Antibody Fv variants against an Anoxybacillus DUF1659 protein

The target was a DUF1659 domain-containing protein from Anoxybacillus: MIQRSQLRLTFEVGVTETGKPMYKNKTYVIKPNATESSLVSVAQALASLQSAPLVHVYRTDVHVLGE

The starting Fv, with its heavy chain (HC) and light chain (LC) each numbered sequentially, was: VH: QVQLQESGPGLVKPSQTLSLTCSFSGFSLSTGATRVGWIRQPSGKGLEWLAHISARGGIYYNPSLKSRLTISKDTSKNQVSLKITSVTAADTAVYFCARGGNKGYAFSSWGQGTLVTVSS VL: DIQMTQSTSSLSASVGDRVTITCRASQSIFFLLNWYQQKPGKAVKLLIYWGSSLESGVPSRFSGSGSGTDYTLTISSLQQEDFATYFCQQSWNGIYTFGQGTKLEIK

A model of the two together, with the target as the first chain:
């Protein structure tokens, strides 16, 4: 059973002095039963409000074993 | 209106450096989520991404070609350049430049492409 | 390294047909998948971004679907101008990989 779920969006926000990309994560607590389609819609909407490009999307689920 | 145009040498001898320039209009590569990248297509084959550079200066290279590639921009001239060192016949292709924005790394506008032939 | 597979290299169809083109990623790419159309002598055109979002100016007969590893491009009623080569492309981690392409030909 999933105890806790998070949606993490990673944005490219700048560059280092050596030219490597710099990233910033934004993390949201979500319902464990959130559908992929709803997460895609939310991610796309949040990305449309940012000037920095969205480069990664992750879903993290913490499972309770033995339930 | 967004437009991109590639220019290159047409013919390059093996072992030389291939230099390409993308000149664009209708957008700026100085702020925001905008990026410009290079994609190539050998005759009768698929598309191969080479590199891109973002408005913020982030640089990404195709890992299989990274040691031979250099991408740079000149934001005041609305140009992006690509160099490919030590060319061989395998580098013969049509070279495209393309613009992307905040739609992930999708390329929303492409140039018409320029043919580069590597031949002695 | 994410590989993109378009298992069908060529597909024959008639005007008015419903056509689907498939693309499979070697690992989950969530929704960071795009579709492009290429015709000889024309600039490559973005059709679908983020798996299912229709690019501005693209006819509504084009649609994209899928998630995780499996994605499809659908043309609901094929038109004469839709005969072209179609590429999928992933952009996970800022590194681009294209499928091999699917050529859609007149039957």
């Amino acid at each position: 059973m999933i105890q806790r779920s998070q949606l993490r969006l990673t944005f490219e926000v700048g560059v280092t002095e050596t030219g490597k990309p710099m990233y910033k994560n934004k993390t949201y607590v979500i319902k464990p039963n959130a559908t992929e389609s709803s997460l895609v819609s939310v991610a796309q909407a949040l990305a449309s409000l940012q000037s920095a490009p969205l480069v990664h999307v992750y879903r993290t689920d913490v499972h309770v074993l033995g339930e | 209106q967004v437009q991109l145009q590639e220019s290159g040498p047409g013919l390059v001898k093996p072992s030389q450096t291939l230099s390409l320039t993308c000149s664009f209009s209708g957008f700026s590569l100085s702020t925001g989520a905008t990026r410009v990248g290079w994609i190539r297509q050998p005759s009768g084959k698929g598309l191969e991404w080479l590199a891109h550079i973002s408005a913020r200066g982030g640089i990404y290279y195709n890992p299989s070609l990274k040691s031979r590639l250099t991408i740079s921009k000149d934001t005041s001239k609305n140009q992006v350049s690509l160099k490919i060192t030590s060319v061989t016949a395998a580098d013969t292709a049509v070279y495209f430049c393309a613009r992307g924005g905040n739609k992930g790394y999708a390329f929303s506008s492409w140039g018409q492409g320029t043919l580069v032939t590597v031949s002695s | 390294d994410i590989q993109m597979t378009q298992s069908t290299s060529s597909l024959s169809a008639s005007v008015g047909d419903r056509v689907t083109i498939t693309c499979r990623a070697s690992q989950s790419i969530f929704f960071l998948l795009n579709w492009y159309q290429q015709k000889p002598g024309k600039a490559v055109k973005l059709l679908i971004y983020w798996g299912s979002s229709l690019e501005s100016g693209v006819p509504s007969r084009f649609s994209g679907s899928g998630s995780g590893t499996d994605y499809t491009l659908t043309i609901s009623s094929l038109q004469q101008e839709d005969f072209a080569t179609y590429f999928c492309q992933q952009s996970w981690n800022g590194i681009y990989t294209f499928g091999q392409g699917t050529k859609l030909e007149i039957k």

All structures and effects on binding described here were computed, and none was measured in an experiment.

The first design combined LC W92→F and LC N93→K and was predicted to bind worse than the starting Fv, which served as the initial reference. In that reference, these CDR-L3 neighbours met a target strand: LC W92 lay against target Y58, while LC N93 touched and hydrogen-bonded to target H56. The variant could not be placed reliably on the target, so its contacts were unknown, and neither substitution could be blamed alone.

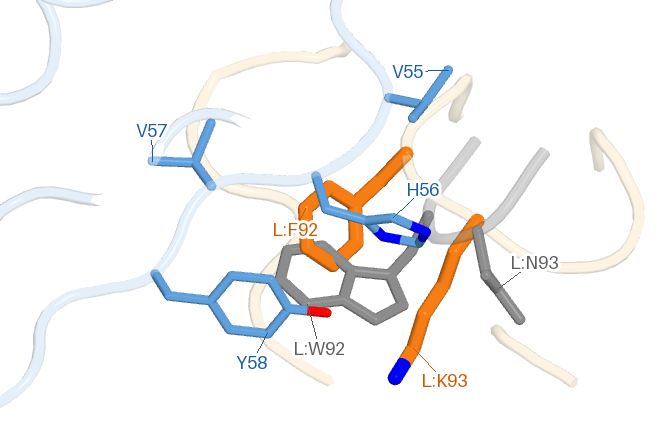
LC W92→F and LC N93→K beside target H56 and Y58, with old side chains in gray, new ones in orange and target residues in blue. The close-ups each come from a single predicted structure, whose polar contacts are dashed; a bond that most other predictions lack is treated as absent in the text.

Pairing LC W50→Q with LC N93→V also gave a design predicted to bind worse. LC W50, in CDR-L2, had rested on Q44 and A47 of the target helix, with its backbone hydrogen-bonded to target Q44. Glutamine lacks that broad ring, and valine cannot form the side-chain hydrogen bonds of asparagine. Either loss might have mattered, but there was no dependable model of the complex to tell them apart.

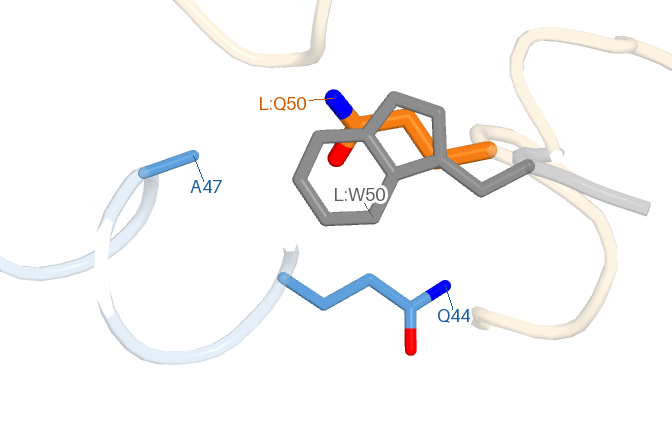
LC W50→Q with target Q44 and A47.

With HC S54→N, in CDR-H2, the Fv was predicted to bind about as well as the reference. Serine had hydrogen-bonded to target E12, and asparagine did the same, while elsewhere LC F30 lost touch with target V40. Either small polar side chain seemed adequate beside this glutamate, and the serine was retained.

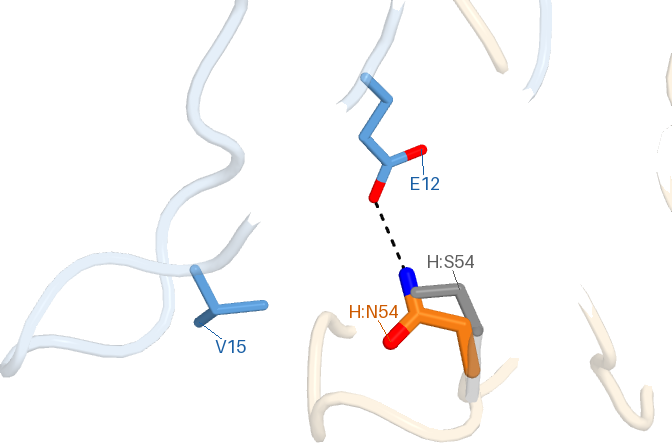
HC S54→N with target E12 and V15.

The single substitution LC N93→G was predicted to bind better, and this design became the reference. The asparagine's contacts with target H56 gave way to a hydrogen bond between the backbones of LC G93 and target V55. The backbone of framework residue LC G68 also gained a hydrogen bond to target E36. Glycine takes little room and allows unusual backbone angles, which probably let CDR-L3 settle against the target strand. Lysine and valine, tried here earlier alongside other changes, offer neither property.

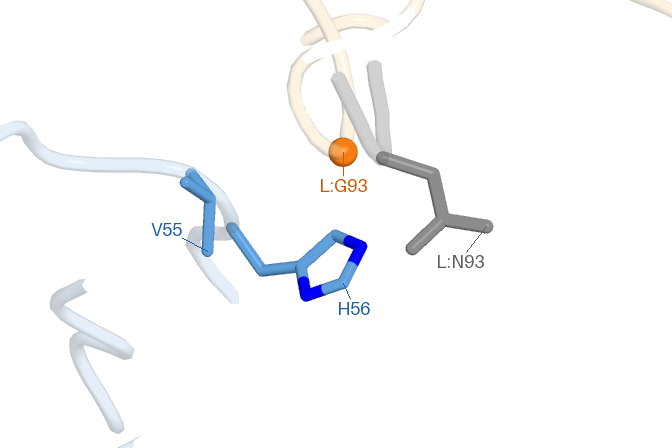
LC N93→G with target V55 and H56.

On this new background, LC W50→V was predicted to bind far worse. The tryptophan had covered target Q44, A47 and S48, and the valine variant yielded no trustworthy binding arrangement. Because the substitution stood alone, it showed that this position mattered in its own right. A short, branched side chain probably could not span a turn of helix as the indole ring had, even though valine is hydrophobic.

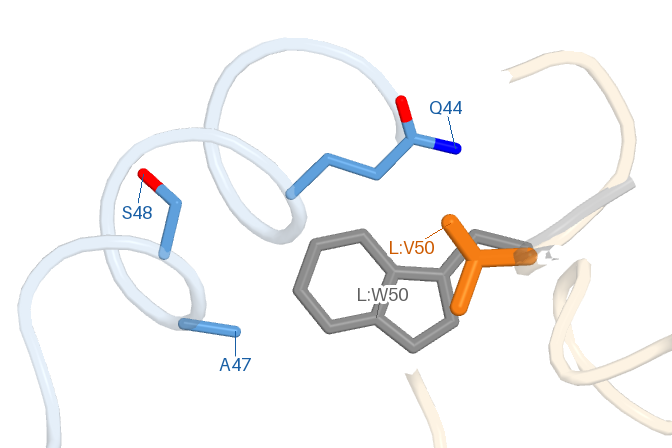
LC W50→V, overlaid on the earlier design's pose, with target Q44, A47 and S48.

A design carrying HC R56→N and HC G58→A, both in CDR-H2, was predicted to bind better. The arginine had leaned on target V13 and hydrogen-bonded to its backbone, whereas the asparagine sat against target G14. HC G58 had only grazed the target, but alanine reached target P21, plausibly because a methyl group suits the nonpolar proline ring. Elsewhere, LC L32 gained contact with target V55, and HC S54 lost its hydrogen bond to target E12. The benefit could not be assigned to either substitution alone, and both passed into the new reference.

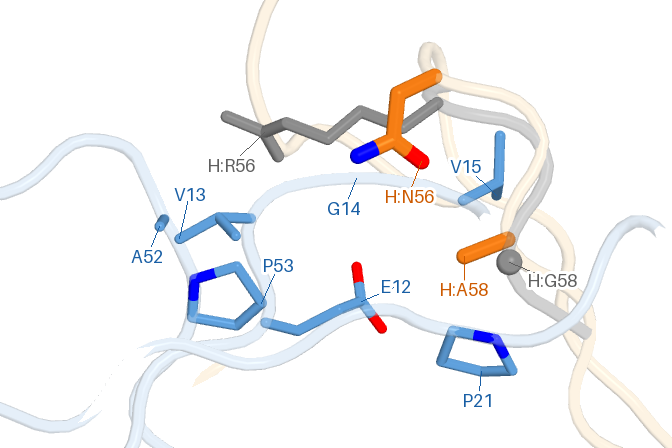
HC R56→N and HC G58→A with target E12, V13, G14, V15 and P21.

The design with LC G94→A, in CDR-L3, was predicted to bind far worse. Glycine and alanine both made only glancing contact with target V55, so the local contacts did not explain the result. Farther away, LC L32 parted from target V55 and LC S67 lost its hydrogen bond to target E36, although HC S54 regained its bond to target E12. The added methyl group may have altered the shape of the loop and the seating of the light chain.

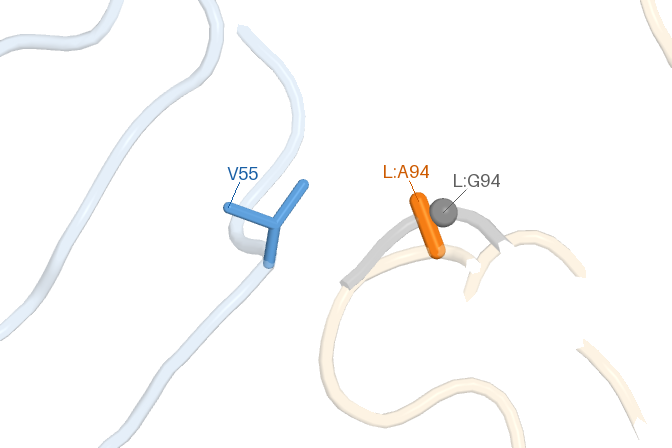
LC G94→A with target V55.

When HC Y60→W was combined with LC F30→Y, the Fv was predicted to bind far worse. HC Y60, in CDR-H2, had hydrogen-bonded to target E12 and Y23 while lying against target E12 and P21. Tryptophan touched all of these but lost the hydrogen bond to target Y23. In CDR-L1, LC F30 had contacted target V40 and V57. The tyrosine stayed on target V57 but left V40, reaching target Y58 and hydrogen-bonding to the backbone of target R59. LC L32 also lost target V55. Removing a well-placed hydroxyl at one site and adding one to a nonpolar patch at the other were both plausible causes.

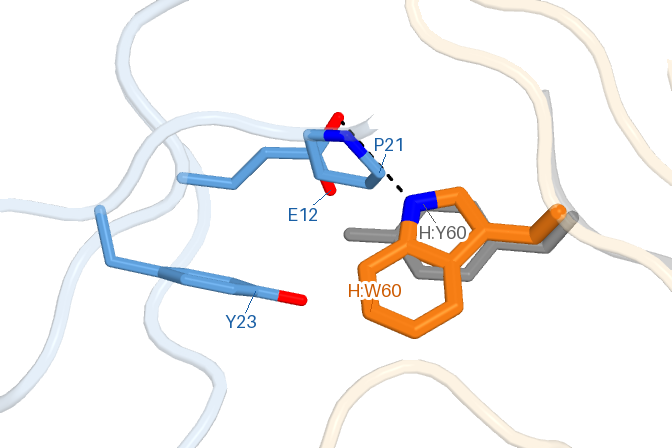
HC Y60→W with target E12, P21 and Y23.

HC G57→L together with LC W50→S was likewise predicted to bind far worse. HC G57 had only skimmed target V15 and G19, while LC W50 had covered the helix at target Q44, A47 and S48. No reliable complex emerged for the variant. Given the earlier valine result, losing the tryptophan could have been enough to explain the drop, so little could be concluded about the leucine.

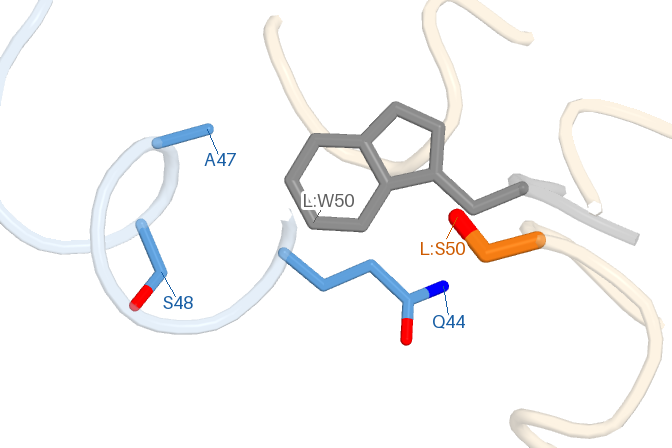
LC W50→S with target Q44, A47 and S48.

Next came HC A33→M with HC N56→Y, a design predicted to bind better. In CDR-H1, alanine had scarcely reached the target loop of S51, A52 and P53, whereas the longer, flexible methionine lay along it. HC Y56 kept the asparagine's contact with target G14, extended it to target E12 and V15, and hydrogen-bonded to the glutamate. Nearby, HC A58 gained contact with target V15, and the backbones of HC I59 and target G19 formed a hydrogen bond, while LC L32 lost target V55. Both larger side chains appeared to fill unused space, though their separate contributions were not tested. This design became the reference.

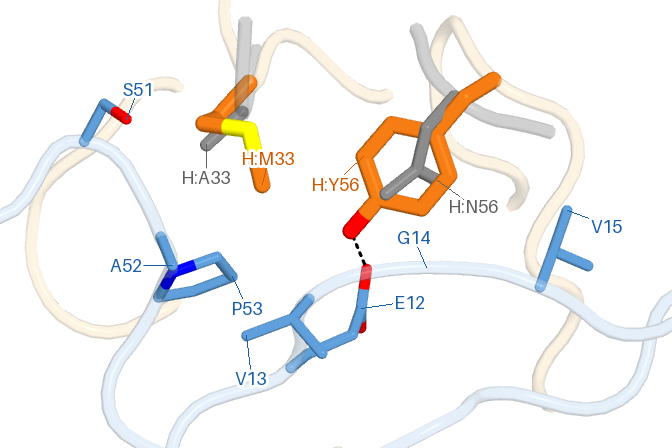
HC A33→M and HC N56→Y with target E12 to V15 and S51 to P53.

With HC Y60→P and HC Y105→A, the Fv was predicted to bind far worse. Both tyrosines had hydrogen-bonded to target E12. HC Y60 had also engaged target P21 and Y23, and HC Y105, in CDR-H3, had rested on target P53 and V55. Neither replacement held a stable contact. The salt bridge from HC R35 to target E12 disappeared too, as did the backbone bond to target G19, and some added light-chain packing did not compensate. The network around target E12 seemed to depend on one or both tyrosines, although proline might also have distorted CDR-H2.

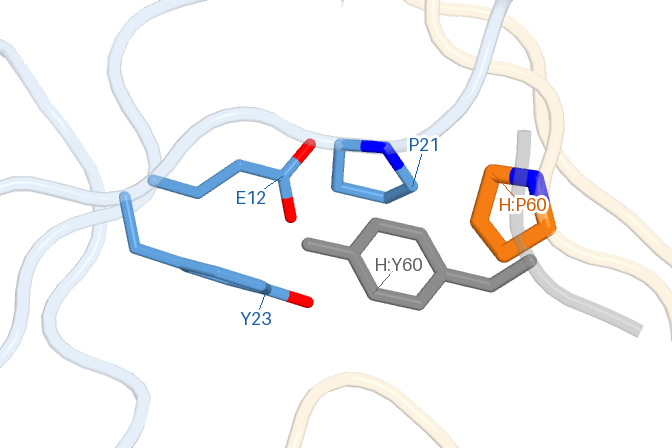
HC Y60→P with target E12, P21 and Y23.

LC W92→L, made alone, gave a design predicted to bind far worse. In the reference, the tryptophan stretched across target H56, V57 and Y58, but leucine reached only the histidine. With no other contacts changing, the likeliest explanation was that this stretch of strand needed a broad, flat partner, which a smaller aliphatic side chain could not provide.

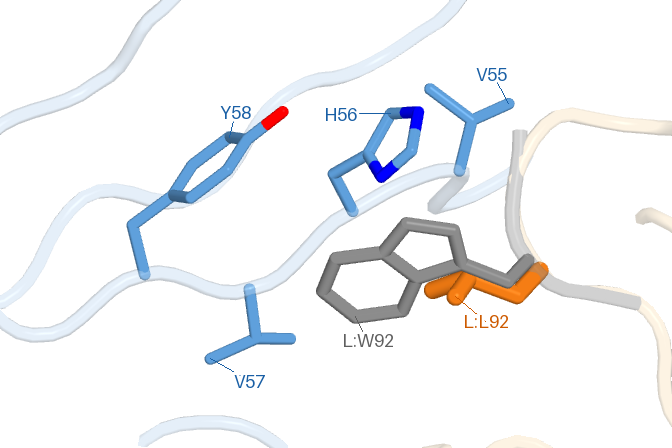
LC W92→L with target H56, V57 and Y58.

The combination of LC W92→I and LC G94→F was predicted to bind worse. Isoleucine gave up the tryptophan's coverage of the strand and merely brushed target V55 and H56. Phenylalanine settled on target P53 and V55, where glycine had made almost no contact. Meanwhile HC Y105 lost its contact with target V55 and its hydrogen bond to target E12, and LC L32 lost target L54. The new ring may have partly offset the missing tryptophan, since the drop was smaller than with LC W92→L, but it also appeared to compete with HC Y105 for the same surface.

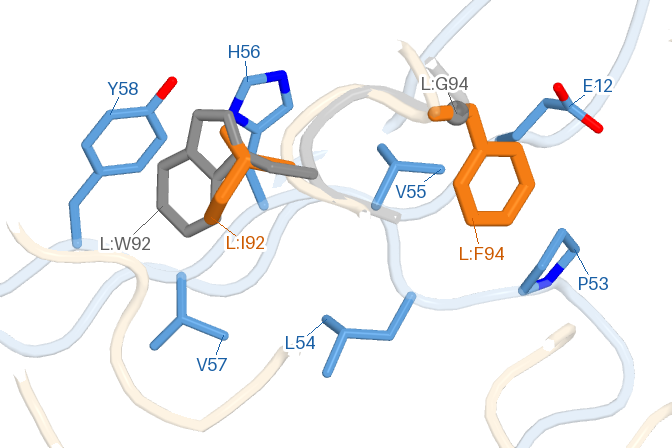
LC W92→I and LC G94→F with target E12 and P53 to Y58.

A design joining HC R35→Q with HC Y60→W was predicted to bind far worse. HC R35, in CDR-H1, had formed a salt bridge with target E12, and the neutral glutamine found no lasting partner. HC W60 kept only the contact with target P21, without the tyrosine's hydrogen bonds. HC Y56 also let go of target E12 and touched target V13, and the backbone bond to target G19 was lost. Stripping the glutamate of partners probably caused the decline, but the share due to each substitution was unresolved.

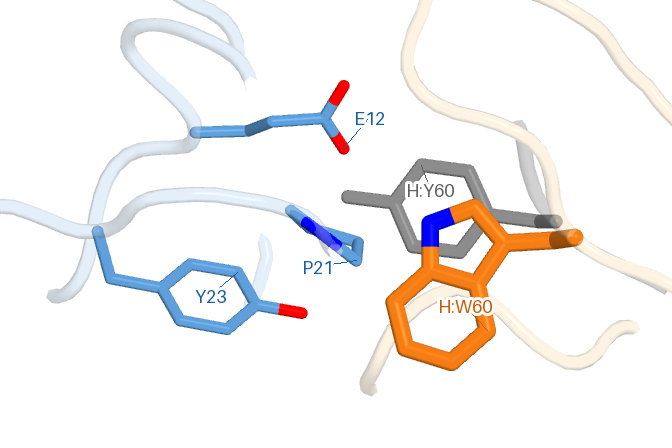
HC Y60→W with target E12, P21 and Y23.

With HC R35→K alone, the Fv was predicted to bind worse. Lysine preserved the salt bridge to target E12 and no other contact changed, so the contacts did not account for the difference. One possibility was that arginine's longer reach and flat guanidinium group fitted the carboxylate better than lysine's amine did.

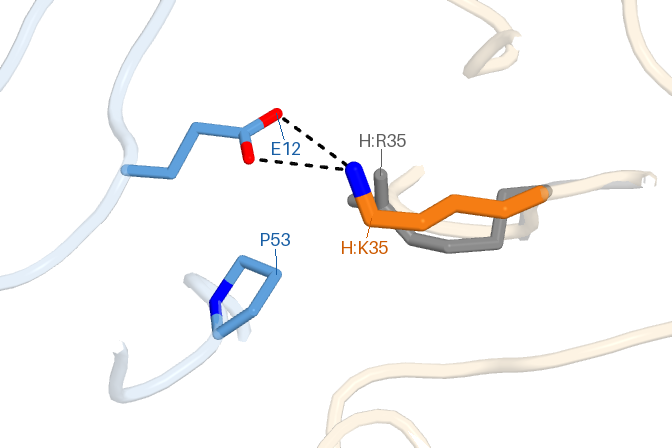
HC R35→K with target E12 and P53.

The LC W50→Y design was predicted to bind about as well as the reference, which stayed in place. Tyrosine retained the backbone hydrogen bond to target Q44 and the contact with target A47. It traded packing against target Q44 and S48 for contact with target L54 and a hydrogen bond to that residue's backbone. LC S52 gained a bond to target Q44, while the bonds from HC I59 to target G19 and LC S67 to target E36 were lost, as was the contact of HC M33 with target P53. Set beside glutamine, valine and serine, this result suggested that the position needed a large aromatic ring, though not necessarily an indole.

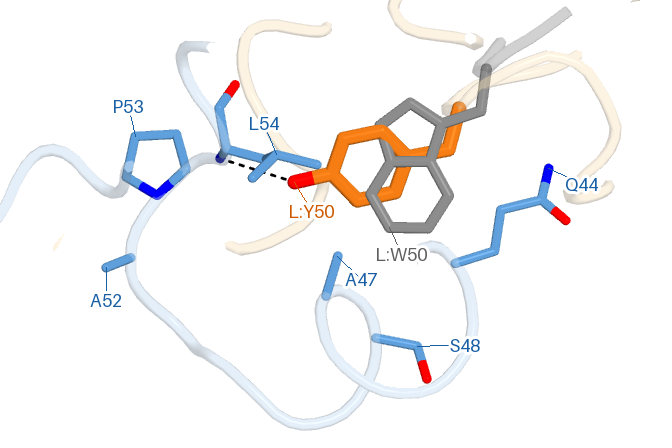
LC W50→Y with target Q44, A47, S48 and L54.

The best design overall carried HC A33→M, HC R56→Y (by way of asparagine), HC G58→A and LC N93→G, and it was predicted to bind far better than the starting Fv. Its complex was modelled with confidence, and its sequence was: VH: QVQLQESGPGLVKPSQTLSLTCSFSGFSLSTGMTRVGWIRQPSGKGLEWLAHISAYGAIYYNPSLKSRLTISKDTSKNQVSLKITSVTAADTAVYFCARGGNKGYAFSSWGQGTLVTVSS VL: DIQMTQSTSSLSASVGDRVTITCRASQSIFFLLNWYQQKPGKAVKLLIYWGSSLESGVPSRFSGSGSGTDYTLTISSLQQEDFATYFCQQSWGGIYTFGQGTKLEIK

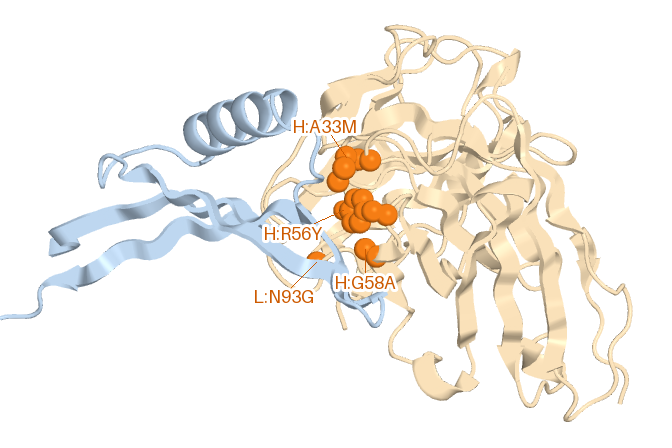
The whole final complex, with the target in pale blue, the binder in pale orange and side chains that differ from the start as orange spheres.

On the heavy-chain side, the predictions favored surrounding target E12 with a positive charge and hydrogen-bond donors. HC R35 supplied the charge and was preferred to lysine, while HC Y56, HC Y60 and HC Y105 combined hydrogen bonds with ring packing. HC position 54 accepted either serine or asparagine. Around this polar centre, the favored designs placed HC M33 along the target loop from S51 to P53 and the small HC A58 against target V15 and P21, although the evidence for these residues and for the tyrosines came from paired substitutions.

On the light-chain side, the predictions favored broad aromatic surfaces: tryptophan or tyrosine at LC position 50 against the target helix, and LC W92 across target H56 to Y58. LC F30 and LC F31 covered the largely nonpolar patch around target V40 and V57, though neither was varied alone. Glycine was preferred at LC position 93, where the backbone bonded to target V55, and at LC position 94. The changes to avoid, by these predictions, were shrinking the aromatics at LC positions 50 and 92, adding side chains to the CDR-L3 glycines, and disturbing the arginine and tyrosines around target E12.